User: The target is the toxin ParE from Rhodobacterales: MSNVQFTNAARKDLREIFTYTTKTWGIVQARQYSEQLKQHTIAIGELRAHSKPILGASADVHQSHCRKHIFVFERKGDKVLIVRILHEAMDIPRHLKLDS

My starting design is an 81-residue minibinder: NVDFREVMEMVMDYREMIAADLEDPDVDRADLRDEVRDLLTVNDEFMDAIDGSDAYDEYADLREEAEALRDYLEDLLERLQ

Predicted complex (target, then binder):
């Protein structure tokens, strides 16, 4: 069983990235970019990706940069939950609806 | 190295998301129309990539499925107006 899971929001983020990259680069390059994102999720799960905590979020929540996108994820033990995948130009705290 | 069958799987997953959203009364209709337009764009690019490849015989089944999907999505978009 994979130690990396995705929220519904993160799955939607992946589809939106696929659409955007298809419109911008064409389907061939979009597929290659999606593969790079997939390899980065594997790296996060194997503790091989550079990551840092997100200011103002719980201690379990981290971010990790891949190409033009930032993975926002929770880590509990050896399990990882990808919460969002946001474009690097976005204001990450603004786009996270973390606890009030 | 492009794998058109993997691309088709991604396209069909996107279609299934739209199908689920169609059944959800809380999903914003304007957002749903945007999802349909986005998949139309992706699907058109997919058909163009197959058409431009040297392996078009090998993927003729995917080309036919993409055409059917386009017809379905165009009809769906009209109904979401």

How does it sit on the target?

Model: The predictions don't settle on a placement, so it has no dependable contacts to describe. All structures and binding effects here come from computation, not measurement.

User: Then take it as the working design. What do Y14Q in its first helix and D38Q in its second do to complex formation?

Model: They are predicted to leave it about unaffected. The swaps replace an aromatic ring and a negative charge with neutral amides, but the placement remains uncertain, and neither is kept.

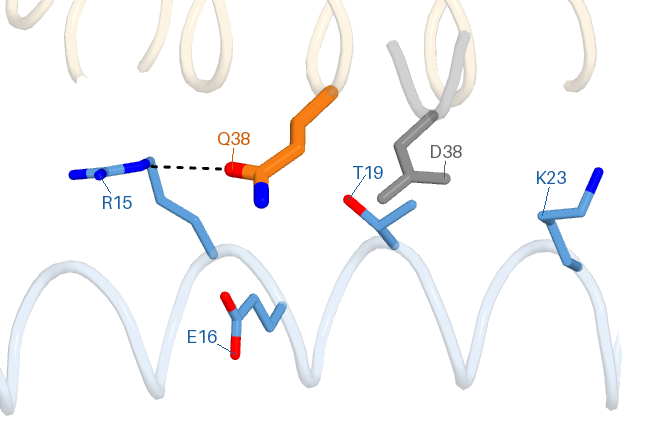
Binder swap D38Q near target Arg15, Glu16, Thr19 and Lys23, with the old side chain gray, the new one orange and target residues blue. Each close-up shows one of several predicted models, with close polar atoms joined by dashes; a bond that most other predictions lack is treated as absent in the text.

User: Does F46D, in the second helix, lose or gain affinity?

Model: It loses predicted affinity and is dropped. A large hydrophobic ring becomes a small acid, which could cost packing within the binder or against the target. Without a reliable pose, I can't say which.

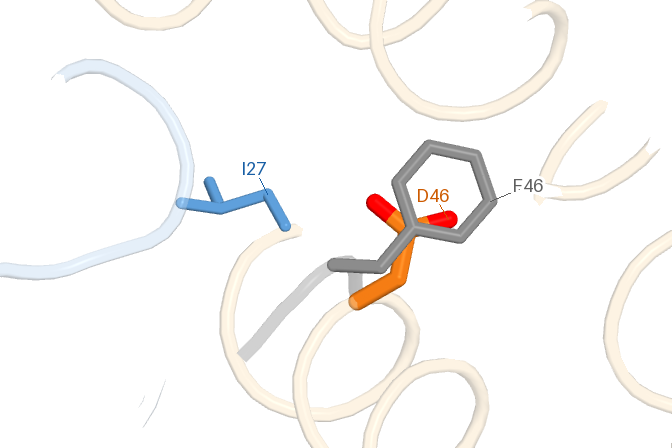
Binder swap F46D beside target Ile27.

User: Is binding lost with E45D, next door?

Model: Yes, predicted binding declines, so Glu45 stays. Aspartate keeps the charge but is shorter and less suited to helices. Either could matter, as neither version docks convincingly.

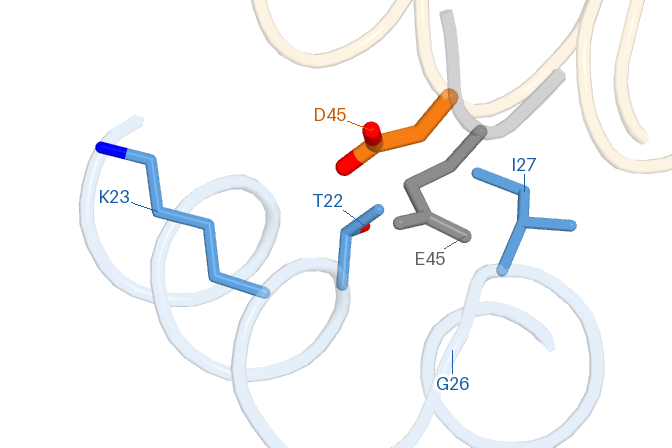
Binder swap E45D near target Thr22, Lys23, Gly26 and Ile27.

User: True or false: M17F, in the first helix, binds less tightly than the working design.

Model: False; modelled binding is roughly equal. Met17 had no dependable contacts, whereas the phenylalanine rests against the target's Arg11 and Arg15. Rings can pair well with arginine, but this brings no clear advantage and isn't kept.

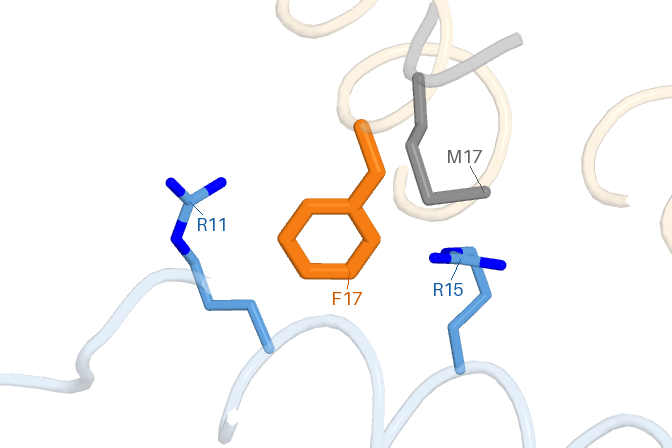
Binder swap M17F with target Arg11 and Arg15.

User: Is a candidate with Y14H and E45D worth synthesizing for tighter binding?

Model: No, it is expected to bind worse. Histidine puts a smaller, more polar ring at 14, and the placement is still unresolved. E45D was unfavorable alone, so I can't blame the histidine. Both are dropped.

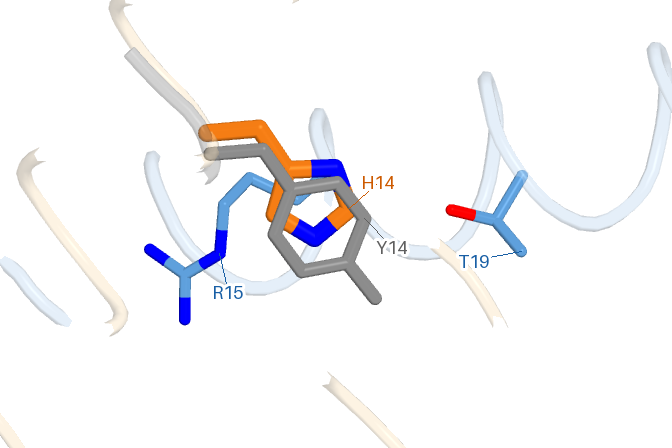
Binder swap Y14H near target Arg15 and Thr19.

User: Predict the effect of E6V with V7D, early in the first helix.

Model: Complex formation is predicted to be disfavored, so neither stays. The pair reverses the order of an acidic and a hydrophobic side chain, and no credible pose emerges to explain the loss.

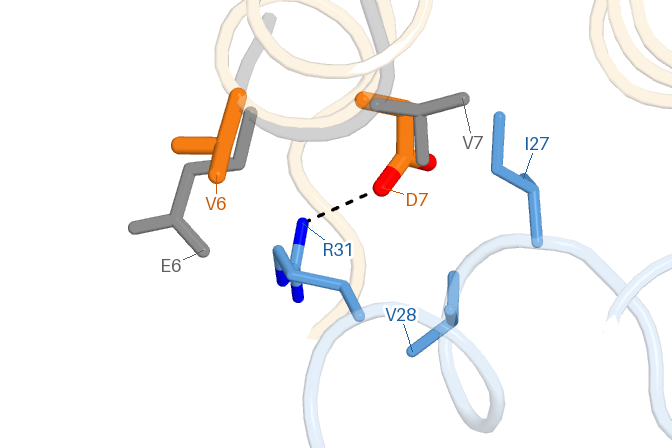
Binder swaps V7D and E6V near target Ile27, Val28 and Arg31, with the old binder laid onto the new pose.

User: Does Y14F lose or gain affinity?

Model: It gains predicted affinity and becomes the working design. Removing just the hydroxyl gives a defined pose, with Phe14 against the target's Arg15. A plausible reading is that this spot suits a ring but has no use for a polar tip, which is costly to bury.

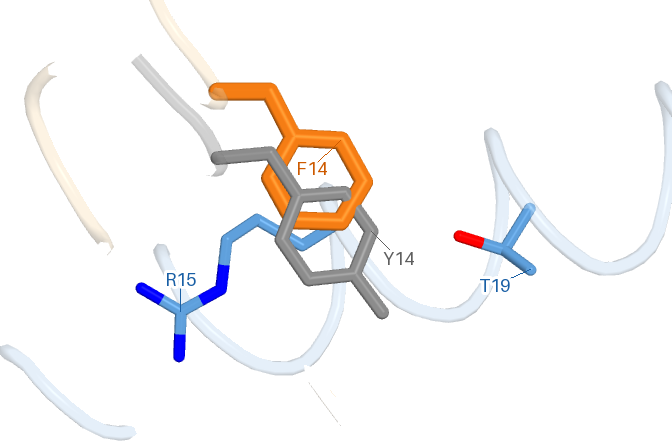
Binder swap Y14F with target Arg15 and Thr19.

User: Is binding lost if that design takes F14L and E45T?

Model: Yes, it declines in the model, and the pose becomes uncertain again. Phe14 lay against the target's Arg15, and Glu45 against its Thr22. Leucine lacks the flat ring and threonine the reach, so either could be responsible. Neither is kept.

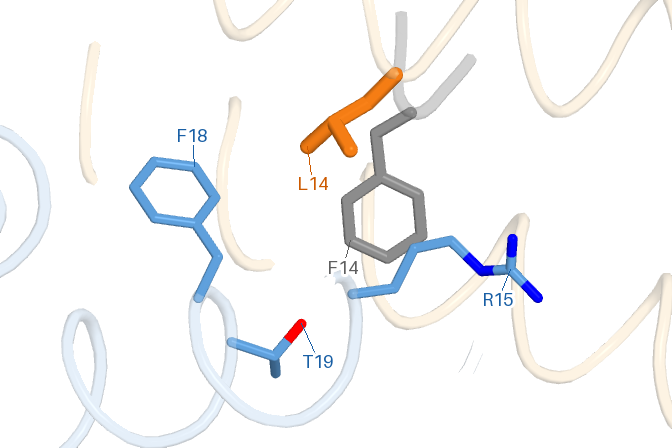
Binder swap F14L near target Arg15, Phe18 and Thr19.

User: True or false: E6F with E35D, one in each helix, binds less tightly.

Model: True, it is predicted to bind far less tightly. The binder's Glu6 packed against the target's Arg31 and formed a salt bridge with it, while the binder's Glu35 bridged to target Arg15. Removing one charge and shortening the other side chain may disrupt both pairings, and no reliable pose survives. Both glutamates stay.

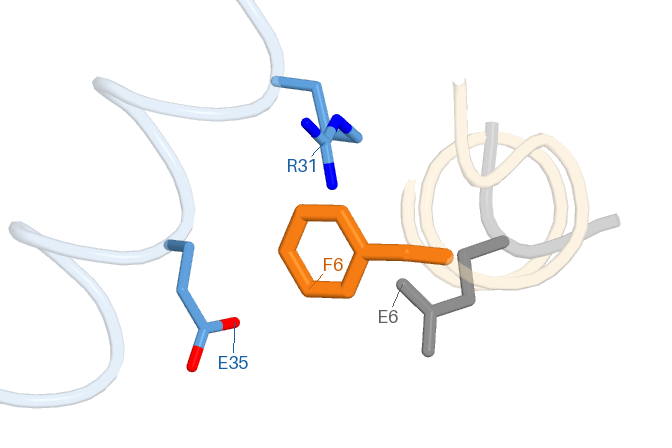
Binder swap E6F near the target's Arg31 and Glu35.

User: Is M17E with T41Y worth synthesizing?

Model: Likely yes; predicted binding improves, and both enter the working design. Met17 rested against the target's Arg11 and Arg15, and Glu17 keeps the first contact while forming a salt bridge with Arg15. In the second helix, Thr41 touched only target Lys23, whereas the larger Tyr41 also reaches Thr22. Charge pairing and broader packing could each contribute.

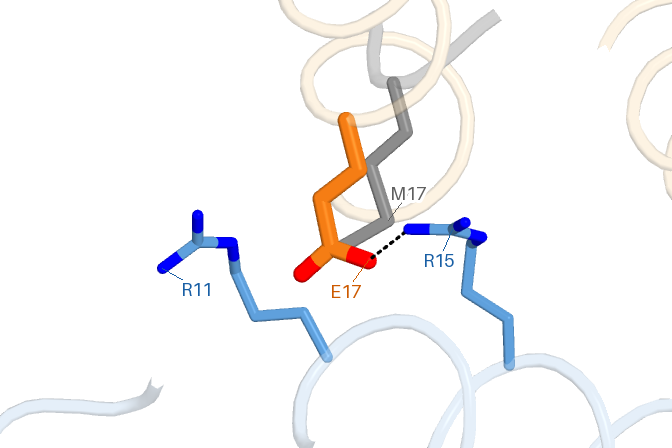
Binder swap M17E with target Arg11 and Arg15.

User: What do M10W, in the first helix, and D38R do to complex formation?

Model: They are predicted to disfavor it, so both are dropped. Trp10 touches the target's Phe18, Arg31 and Ser34, as methionine did. Arg38 keeps aspartate's contact with target Thr19 and adds a salt bridge to Glu16. Binder Glu17 also gains a bridge to target Arg11, while binder Val42 leaves target Thr22. Extra salt bridges don't guarantee a better prediction.

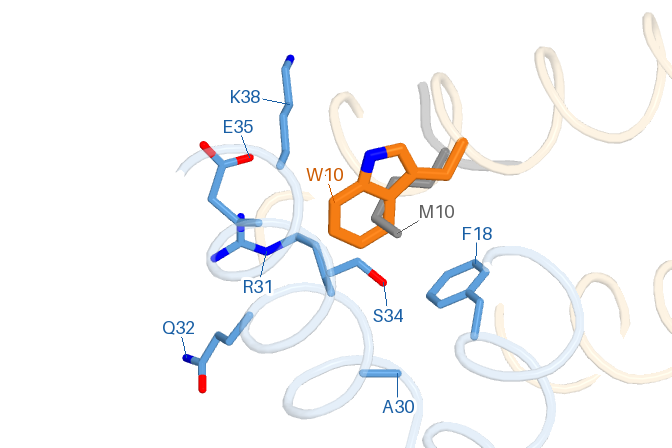
Binder swap M10W near target Phe18, Ala30, Arg31, Gln32, Ser34, Glu35 and Lys38.

User: Does M10W alone lose or gain affinity?

Model: It loses affinity in the model, so Met10 stays. Tryptophan still meets the target's Phe18 and Ser34, but here lacks methionine's contact with Arg31. Since both tryptophan candidates fare worse, I suspect the rigid double ring is too bulky for this spot.

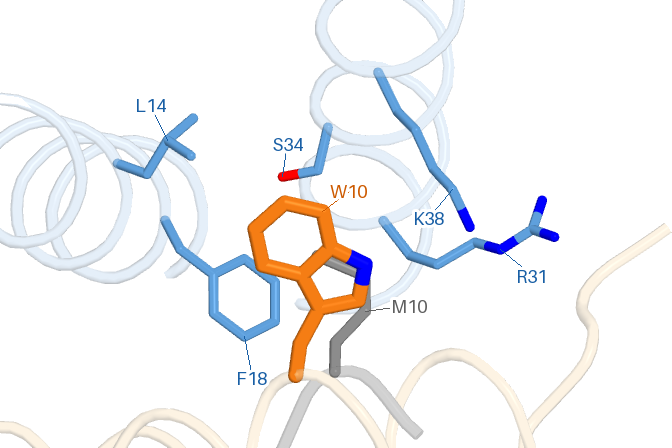
Binder swap M10W near target Leu14, Phe18, Arg31, Ser34 and Lys38.

User: Is binding lost with V7I and M10I?

Model: No, there is a large predicted gain, and both join the working design. Ile7 keeps valine's contacts with the target's Ile27 and Arg31, with one more carbon. Ile10 retains only target Phe18, giving up Arg31 and Ser34. Elsewhere, binder Glu45 reaches target Ile27, while binder Glu35 and Val42 stop packing against target Arg15 and Thr22, respectively. The isoleucines may fit this hydrophobic patch more snugly, though I can't separate their contributions.

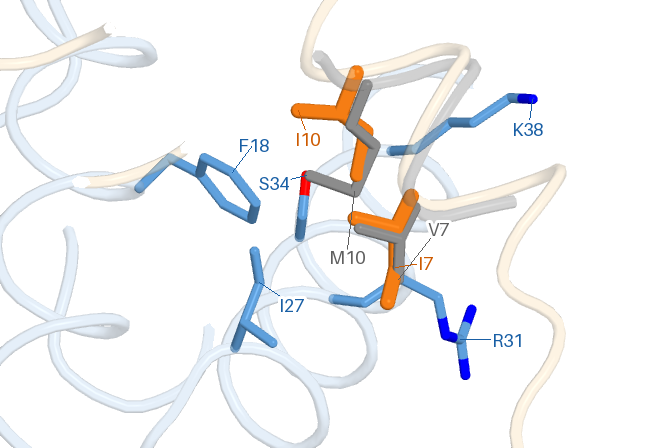
Binder swaps M10I and V7I near target Phe18, Ile27, Arg31, Ser34 and Lys38.

User: True or false: D31E, in the second helix, binds less tightly.

Model: False; predicted binding is roughly equal. Either acid forms a salt bridge with the target's Lys12, whose flexible side chain can presumably accommodate both lengths. Asp31 stays.

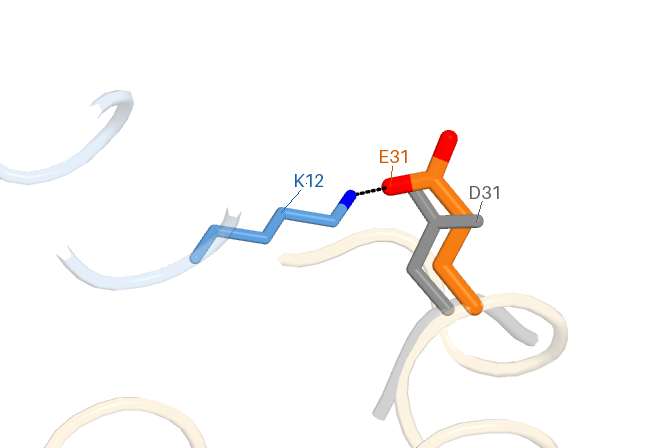
Binder swap D31E with target Lys12.

User: Is D31E worth synthesizing together with D48R, further along that helix?

Model: Probably not; modelled binding looks unchanged. Glu31 keeps the bridge to the target's Lys12 and also packs against it. Position 48 has no consistent target contact with either charge, which may be why the reversal matters little. Neither swap is kept.

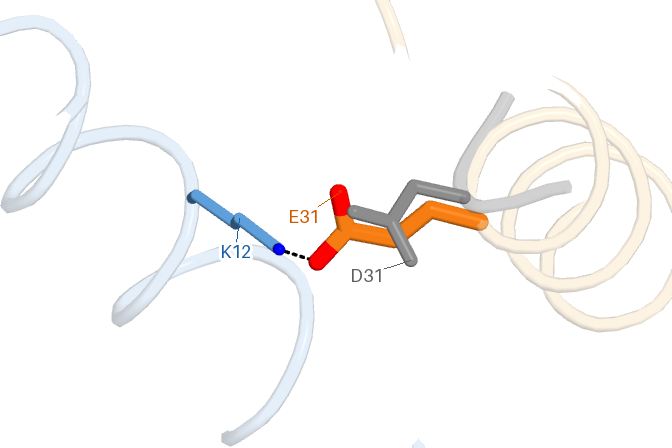
Binder swap D31E, from the candidate also carrying D48R, with target Lys12.

User: Predict the outcome of I7V with F14M.

Model: Complex formation is predicted to be strongly disfavored, so both are dropped. Val7 still touches the target's Ile27 and Arg31, but Met14 lies against target Phe18 instead of Arg15. Binder Glu45 loses target Ile27, and binder Glu35 regains packing on target Arg15. The smaller side chain at 7, the missing ring at 14, or both could explain the decline.

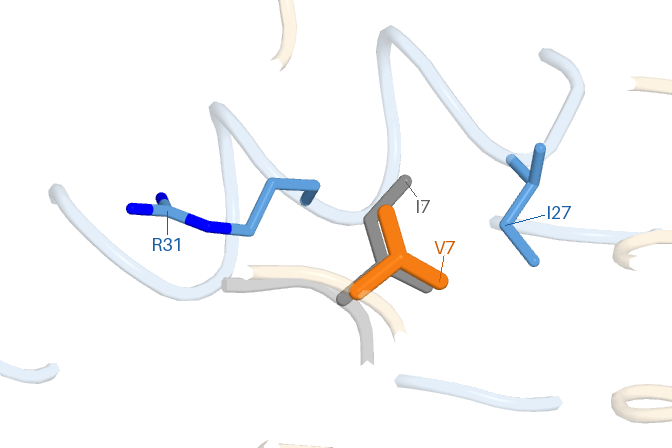
Binder swap I7V with target Ile27 and Arg31.

User: Does D3Q, in the N-terminal loop, with E17W lose or gain affinity?

Model: Neither, by prediction, so the working design stands. Asp3 grazed the target's Arg31, and glutamine only brushes that and Val28. In this design Glu17 bridges to both target Arg11 and Arg15; tryptophan trades those bridges for packing on Arg11 and Leu14. Binder Glu6, Phe14 and Glu35 add packing on target Arg31, Phe18 and Arg15, respectively, while binder Val2 leaves target Val28. The gains and losses may cancel.

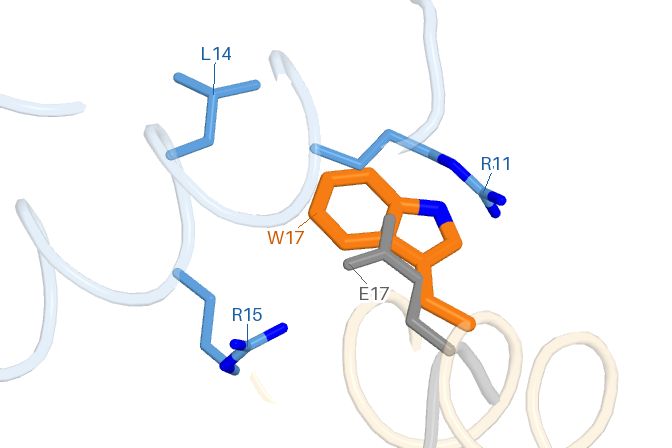
Binder swap E17W with target Arg11, Leu14 and Arg15.

User: Is binding lost with D38N?

Model: No, predicted binding improves, and Asn38 is kept. It rests on the target's Thr19 just as aspartate did, so the direct contact doesn't explain the gain. A small neutral amide may be cheaper to bury there than a charge. Binder Glu6, Phe14 and Glu35 gain packing on target Arg31, Phe18 and Lys12, respectively, while binder Glu17 and Tyr41 lose packing on target Arg15 and Thr22.

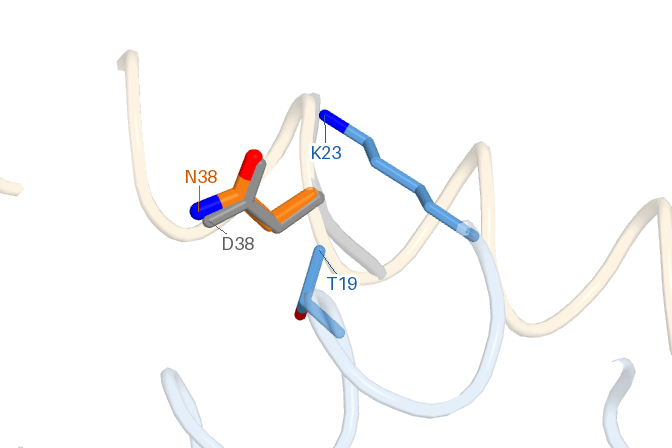
Binder swap D38N with target Thr19 and Lys23.

User: Which design is best overall?

Model: That one, carrying V7I, M10I, Y14F, M17E, D38N and T41Y. It has a confidently modelled interface and far better predicted binding than the start.

Its sequence is: NVDFREIMEIVMDFREEIAADLEDPDVDRADLRDEVRNLLYVNDEFMDAIDGSDAYDEYADLREEAEALRDYLEDLLERLQ

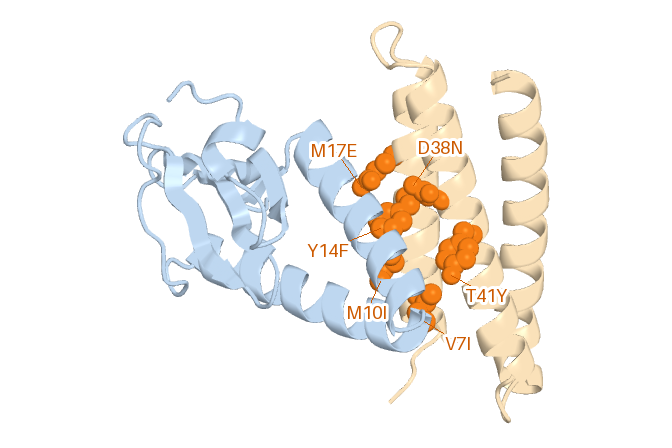
The whole final complex, with the target pale blue, the binder pale orange and side chains that differ from the start as orange spheres.

User: What does this target want from a binder?

Model: The predictions favor hydrophobic packing flanked by acids, laid against a helical surface of the target. On the binder's first helix, Ile7 meets target Ile27 and Arg31, Ile10 meets Phe18, and Phe14 spans Arg15 and Phe18. On the second, Val42 covers target Phe18 and Thr19, Glu45 lies along Thr22 and Ile27, and Phe46 also meets Ile27. Neutral Asn38 and aromatic Tyr41 rest on target Thr19 and Lys23, respectively.

The acids match the target's positive charges: binder Glu6 pairs with Arg31, Asp31 with Lys12, and Glu17, Asp21 and Glu35 with Arg15, although that Glu35 also sits near the like-charged target Glu16. Binder positions 17 and 31 appear fairly tolerant, and 3 and 48 peripheral.

The predictions favor phenylalanine over tyrosine at binder position 14 and asparagine over aspartate at 38, and they argue against tryptophan at 10 and aspartate at 45 or 46. They also suggest caution about shrinking Ile7, removing the ring at 14 or altering Glu6 and Glu35, though that evidence comes from paired swaps.